# Fitting a minibinder to a four-helix bundle protein

The site on this target, a four helix bundle protein from Ignavibacteria, posed a problem of mixed chemistry. Its helices presented a strip of aromatic and aliphatic side chains, with basic residues along one border and acidic residues along another. Any partner had to cover the nonpolar strip while accommodating both kinds of charge. All structures and effects on binding described here were predicted by computation, and none was measured.

Target sequence: MRIESFSDIDSWKEARVFIKEIYKLTSHGKIEKDFGFKDQLQRVAVSIMSNIAEGFDSGSKKSFISFLNYAYRSATEVQSLLFIALDIDYISNEQFNTLTEKTNKIKNLIGGFIQYLKKSEYKPKN

Starting binder, 78 residues: DVSDADLDELDEELDEILEEIVEVDQQGESEESEVAIFKLVLRAIRIIRRFAKKHGVGPKRARRLIRRFFMRAMKAIQ

Structure prediction before any mutation:
Amino acid sequence: MRIESFSDIDSWKEARVFIKEIYKLTSHGKIEKDFGFKDQLQRVAVSIMSNIAEGFDSGSKKSFISFLNYAYRSATEVQSLLFIALDIDYISNEQFNTLTEKTNKIKNLIGGFIQYLKKSEYKPKN
Amino acid sequence: DVSDADLDELDEELDEILEEIVEVDQQGESEESEVAIFKLVLRAIRIIRRFAKKHGVGPKRARRLIRRFFMRAMKAIQ
């Protein structure tokens, strides 16, 4: 698939910005010292970005949609981890609300792109 | 069957792409730099997929290699 404009990768760009915030968050406070939780949160967050990129390079509309569904599920898992982080006082209510809203935006962009692909004559690049 | 030498060669090739991503990221956040980074990411994915096809690496392991690359990239630009 050829990148024709900046908007073609909107969900990936939003995920990248969010994941930078996750890496900053996990470098401070109580999370920094909980290596298992830090690693899990980072890995699941990164999976959003990696699945979108893999889908972009997958070679078919069907495969692209499959990877985008994986990215959506990864975003949902991040939300579950953020809920845990809130419950054990790793993040504040304000941080939880802000990060949850950002993951909702990413999920909406992924969902919108899936609908676009289902309705369009998407032509993958070999 | 994937040897340690094969994995080391893959990692060296990916390290070159990581260095390019770090350089582009250091130039600031512009539309052009974000597109450039995405293209570098796609190149890394293609390298990993070519490696997987050549060495009979299954899809689950190939995805873990791709995720590992992304985590290395995020750590490098931190």

In the starting model, the binder's second helix set F38 against target I3, I9, W12, A53 and F56, while its third helix laid F70, M71 and M74 along a surface that included target V46 and M49. Binder D25 and E29 faced the target's basic border, and binder R46 and R49 the acidic one. Each mutant was made from the best design so far, the parent, and compared with it.

## The charged borders

The double mutant D25E/R49N ranked about the same as the starting design, which remained the parent. On the binder's first helix, glutamate kept the salt bridges that aspartate had made with target R16 and K20. On the second, asparagine gave up the arginine's salt bridges and backbone hydrogen bonds to target E54 and D57, and only grazed D57. The contacts did not explain why that loss went unpenalized, and compensation by D25E could not be excluded.

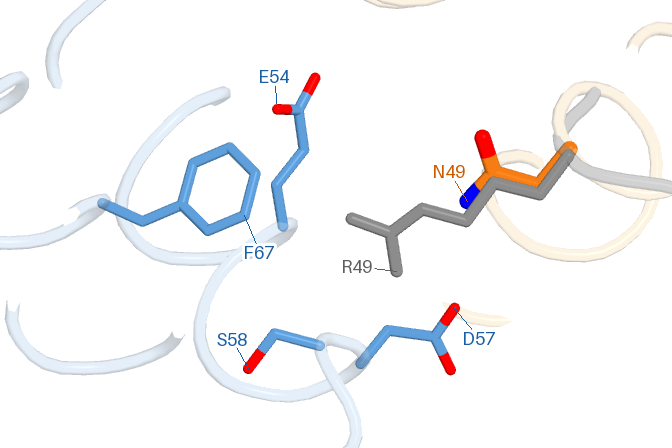
Binder R49N near target E54, D57, S58 and F67, with the old side chain in gray, the new one in orange and target residues in blue. Dashes in these pictures mark polar contacts in a single prediction; the text goes by what most predictions agree on, which may be fewer bonds.

R67H, on the binder's third helix, ranked better and became the parent. The arginine had lain against target R43, bringing like charges together. Histidine still packed there, but also hydrogen-bonded to the backbone of R43 and to target S47, and packed against target V46 and S47. Elsewhere, binder F70 gained contact with target A53, and binder Q78 lost a hydrogen bond to target S27. A compact, largely uncharged ring probably suited this spot because it relieved repulsion while offering polar atoms to nearby partners.

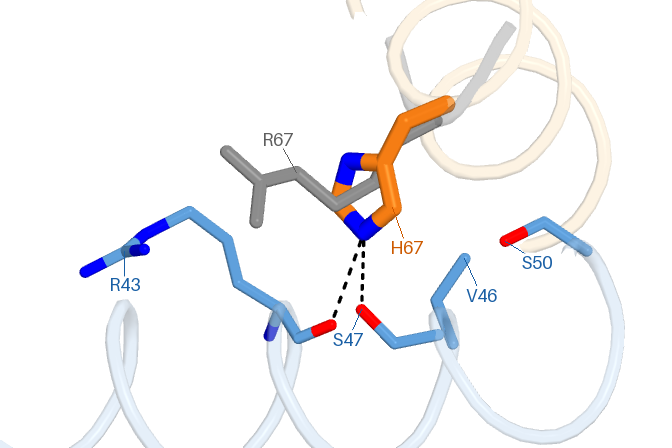
Binder R67H beside target R43, V46, S47 and S50.

## The nonpolar strip and its rim

The calculation disfavored L42H. Leucine on the binder's second helix had rested on target F56, whereas histidine turned to target M1 and D57, packing on both and hydrogen-bonding to D57 and the M1 backbone. The new bonds may not have repaid the cost of taking a polar ring out of water.

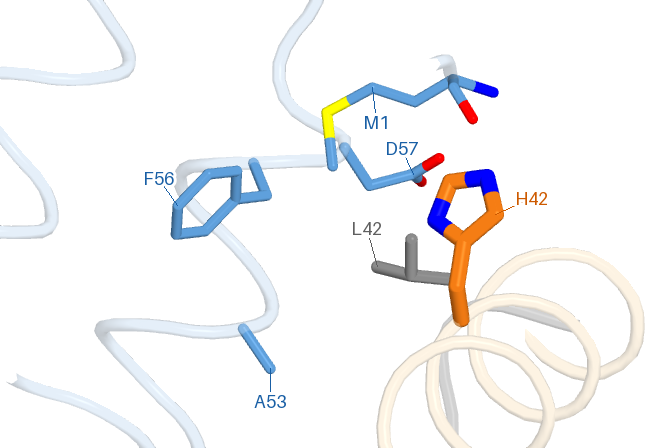
Binder L42H with target M1, A53, F56 and D57.

V41I/K75R also ranked worse than the parent. Isoleucine on the second helix leaned on target W12 as valine had, and arginine on the third only brushed target Y23, like the lysine before it. The contacts offered no explanation, and neither substitution could be blamed separately.

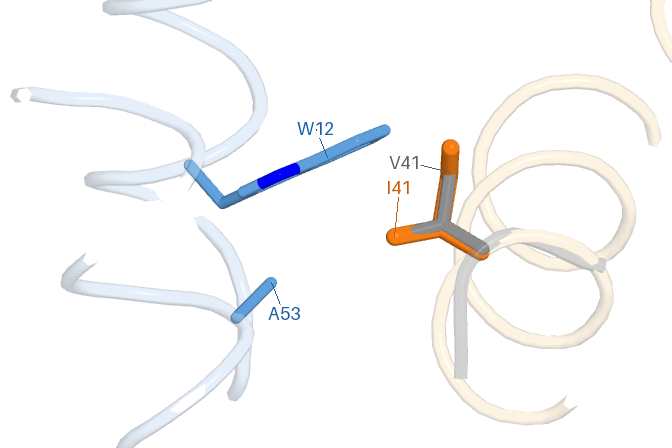
Binder V41I near target W12 and A53.

F70I was predicted to be deleterious. The binder's phenylalanine had spanned target V46, M49, S50 and A53, and isoleucine kept all of these except A53. New contacts from binder L42 to target A53 and from binder M74 to target R16 did not make up the difference. A broad, flat ring probably covered this stretch of helix better than a shorter, branched side chain.

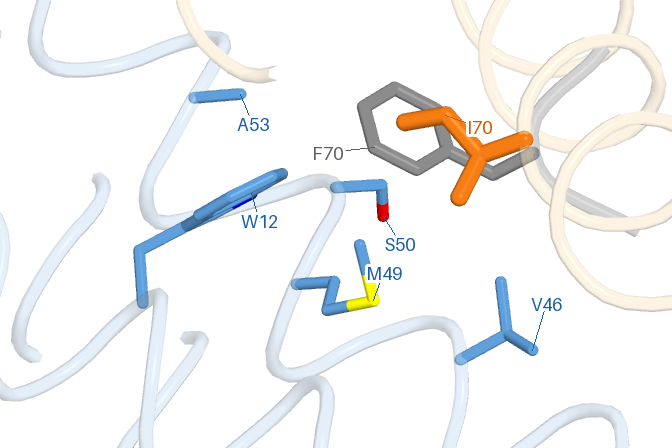
Binder F70I among target W12, V46, M49, S50 and A53.

E34Q/L42T, both on the second helix, left the ranking essentially unchanged, and the parent was kept. Glutamine still lay against target K13 but lacked the glutamate's salt bridge to target R16, while binder E31 picked up a salt bridge to K13. Threonine made only glancing contact with target F56 and D57. Unless the substitutions offset each other, neither the old salt bridge nor the leucine's packing was essential.

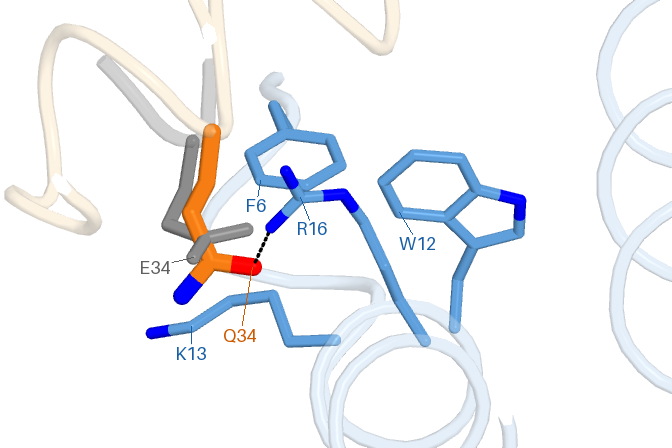
Binder E34Q near target F6, W12, K13 and R16.

E31I was predicted to be neutral and was not retained. Near the start of the binder's second helix, either side chain packed on target F6, and the mutant also showed binder R63 against target Y70. Glutamate's methylene groups may already have supplied what this aromatic contact needed.

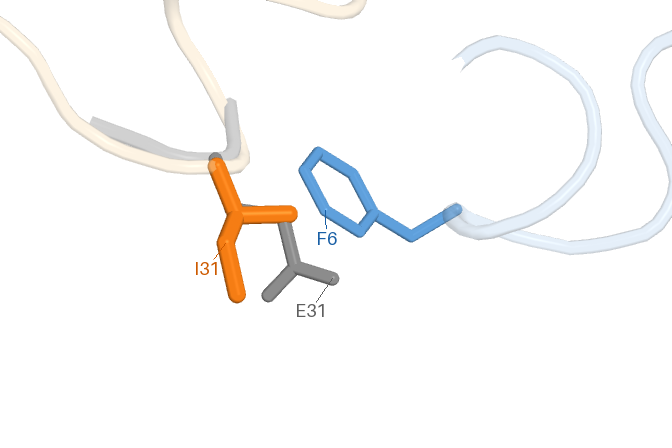
Binder E31I against target F6.

## Around target E54

I66L ranked far worse. This third-helix residue packed on target E54 in both forms, but with leucine present, binder I45 lost its contact with E54 and binder F70 its contact with target A53. The two side chains are isomers, so the result pointed to shape: moving the branch probably disturbed the way neighboring binder residues settled onto the target.

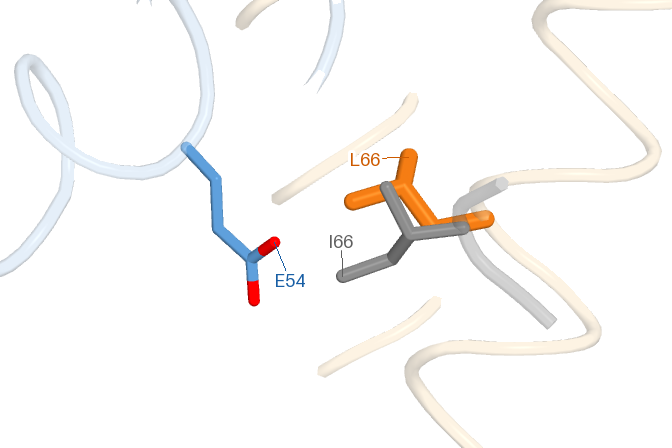
Binder I66L beside target E54.

R49Q was disfavored by the calculation. The binder's arginine had formed salt bridges with target E54 and D57 and hydrogen bonds to their backbone, whereas glutamine scarcely reached D57. A long cationic side chain is a natural match for this acidic patch. Still, asparagine had lost the same interactions without a net penalty when paired with D25E, so the arginine appeared useful but not indispensable.

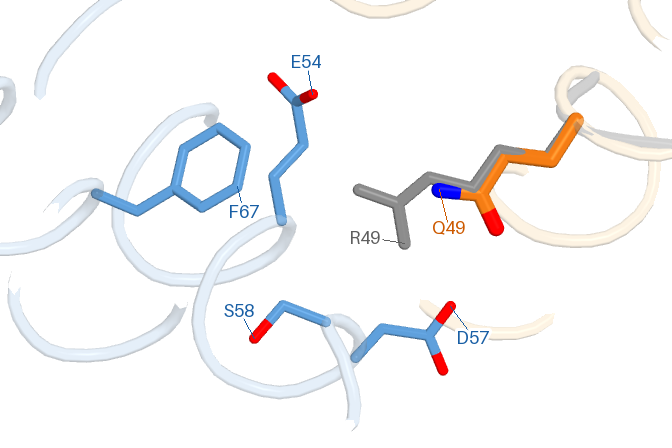
Binder R49Q near target E54, D57, S58 and F67.

For I66V/F70Y, the predicted effect was strongly deleterious. Valine still touched target E54, and tyrosine kept the phenylalanine's contacts with target V46, M49, S50 and A53 while adding a hydrogen bond to target W12. Trimming the isoleucine could have loosened the packing, or the hydroxyl could have been costly to bury, but the pair did not distinguish these possibilities.

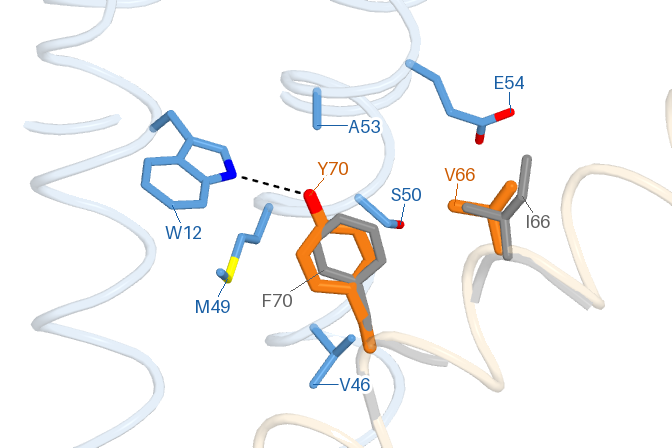
Binder I66V and F70Y with target W12, V46, M49, S50, A53 and E54.

I45F/R49H ranked far below the parent. On the binder's second helix, I45 had packed on target A53, E54 and D57, a turn away from R49 and its salt bridges. The mutant could not be placed on the target with confidence, so no new contacts could be assigned. Crowding by the phenyl ring and loss of the arginine's charge and reach were both plausible causes.

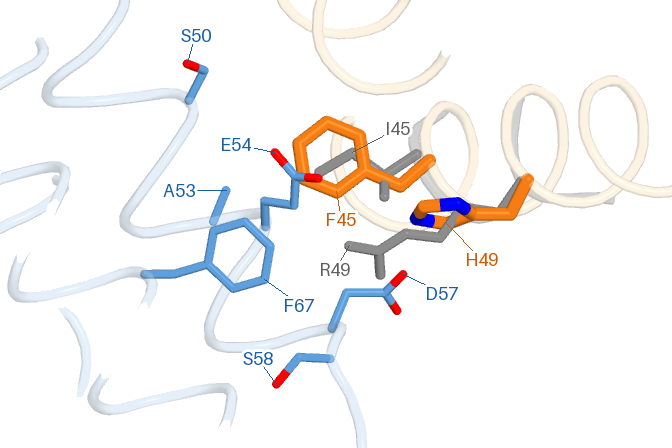
Binder I45F and R49H in the region of target S50, A53, E54, D57, S58 and F67.

The calculation strongly disfavored I37F/I66H. On the second helix, phenylalanine packed on target W12 and R16, which I37 had only skimmed, and on the third, histidine added a hydrogen bond to its packing on target E54. Meanwhile, the salt bridges from binder E34 to target R16 and from binder R49 to target E54 disappeared. The rings may have displaced those pairings. The result fitted a sensitivity to shape at binder position 66, although I37F could also have been responsible.

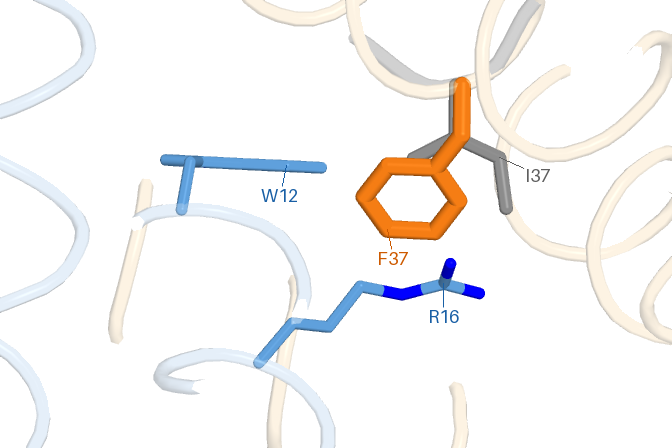
Binder I37F next to target W12 and R16.

## The third helix and the basic border

L42F/M71E was predicted to be strongly deleterious. Phenylalanine extended the leucine's contact with target F56 to target M1 and D57. On the third helix, M71 had packed on target Q42, R43 and V46, but glutamate kept only V46 and made no salt bridge with R43. A carboxylate left unpaired against valine was a plausible liability, though the larger residue at binder position 42 may have contributed.

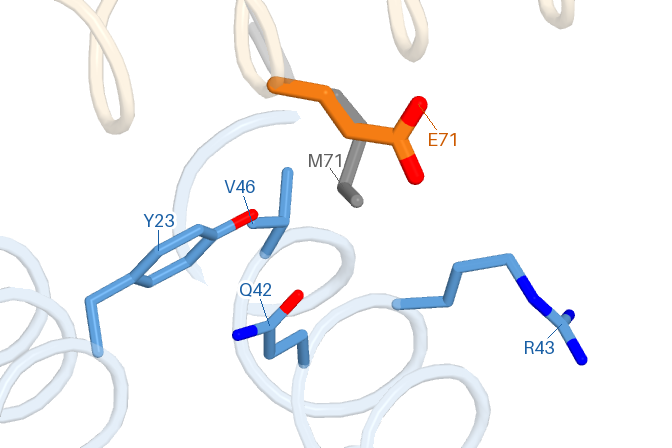
Binder M71E near target Y23, Q42, R43 and V46.

E34V/I77E was favored by the calculation and became the parent, carrying R67H with it. Valine on the second helix kept the packing on target K13 and gave up the salt bridge to target R16. Near the end of the third helix, where isoleucine had simply rested on target K20, glutamate formed salt bridges with both R16 and K20. In effect, an acid had moved to a position from which it reached both basic side chains. That was an attractive explanation, but neither substitution was tested alone, and valine may have helped too.

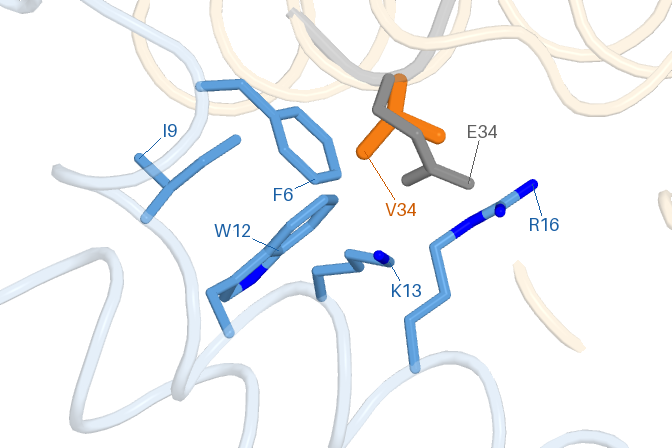
Binder E34V with target F6, I9, W12, K13 and R16.

## The edges of the interface

K39E made no appreciable difference to the ranking, so the parent stood. This second-helix lysine had no persistent target contact in the parent, and glutamate came only marginally into contact with target I3. Binder R49 lost its hydrogen bond to the backbone of target E54. The charge reversal was probably tolerated because the position was largely exposed to solvent.

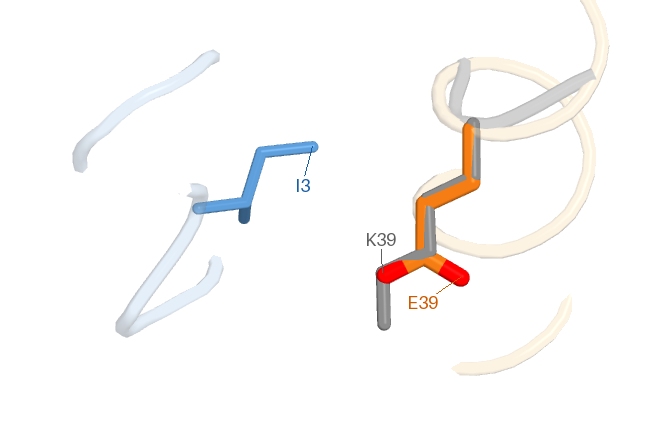
Binder K39E near target I3.

Q78S, at the binder's C-terminus, was predicted to be neutral and was not kept. Serine packed on target Y23 as glutamine had. Binder E77 gained packing on target K20, and binder R49 again lost the backbone hydrogen bond to target E54. The terminal contact did not seem to require a long side chain.

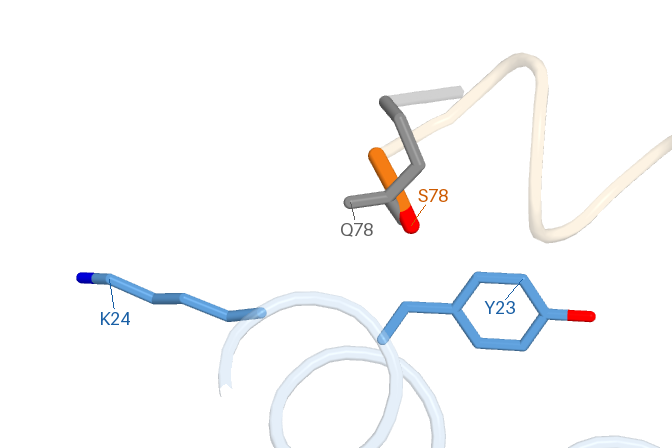
Binder Q78S beside target Y23 and K24.

E29A ranked level with the parent, which stayed in place. In the loop after the binder's first helix, glutamate had formed salt bridges with target R16 and K20, and alanine made no lasting contact. The bond from binder R49 to the backbone of target E54 was absent here as well. Binder D25 and E77 already paired with the same basic residues, which may have made E29 redundant.

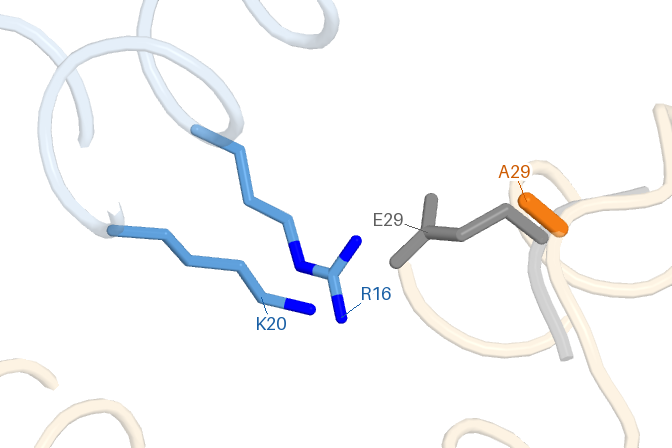
Binder E29A near target R16 and K20.

The calculation neither favored nor disfavored L42M, and it was not adopted. In this parent the binder's leucine only just reached target A53, F56 and D57. Methionine packed on all of them, and binder R49 gained packing on target E54. Fuller contact brought no predicted benefit, suggesting that this rim position had little to gain from extra packing.

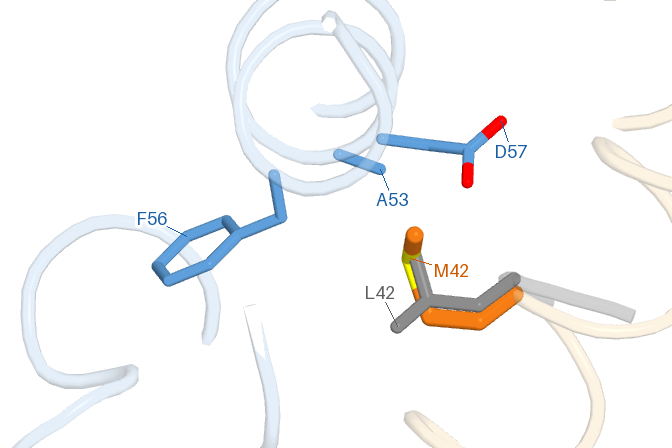
Binder L42M against target A53, F56 and D57.

E31L ranked about the same as the parent and did not replace it. Leucine lay on target F6 just as glutamate had. As with isoleucine earlier, making this binder position more hydrophobic gave no advantage, probably because the contact was partly exposed.

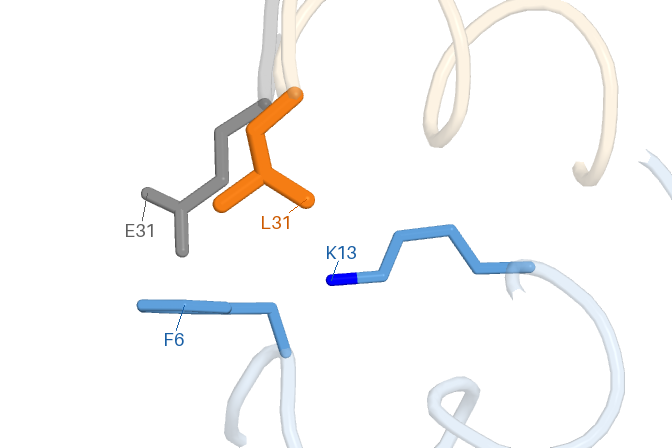
Binder E31L with target F6 and K13.

## What the target wants from a binder

The best design was E34V/R67H/I77E, which ranked better than the start and had a confidently predicted interface.

Final sequence: DVSDADLDELDEELDEILEEIVEVDQQGESEESVVAIFKLVLRAIRIIRRFAKKHGVGPKRARRLIHRFFMRAMKAEQ

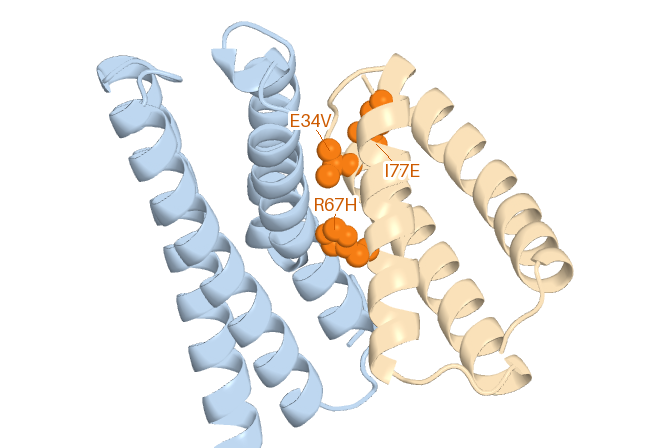
The final complex, with the target in pale blue, the binder in pale orange and the side chains that differ from the start as orange spheres.

The predictions favored a nonpolar center of well-matched shape. On the binder, that meant phenylalanine at 70 over target V46, M49, S50 and A53, and isoleucine at 66 against target E54. Binder I45 and M71 also seemed worth preserving, although they were changed only in double mutants. Binder F38 and M74 packed broadly in the models but were never varied.

Around that center, the calculation favored complementary polar groups: histidine at binder 67 beside target R43 and S47, arginine at binder 49 facing target E54 and D57, and acids facing target R16 and K20, including glutamate at binder 77 in combination with valine at 34. Binder positions 29, 31, 39 and 78 tolerated the substitutions tried.

The predictions argued against placing a positive charge beside target R43, reshaping binder 66 or 70, or putting histidine at binder 42. Added hydrogen bonds or packing were not enough in themselves, since several mutants gained them and still ranked worse.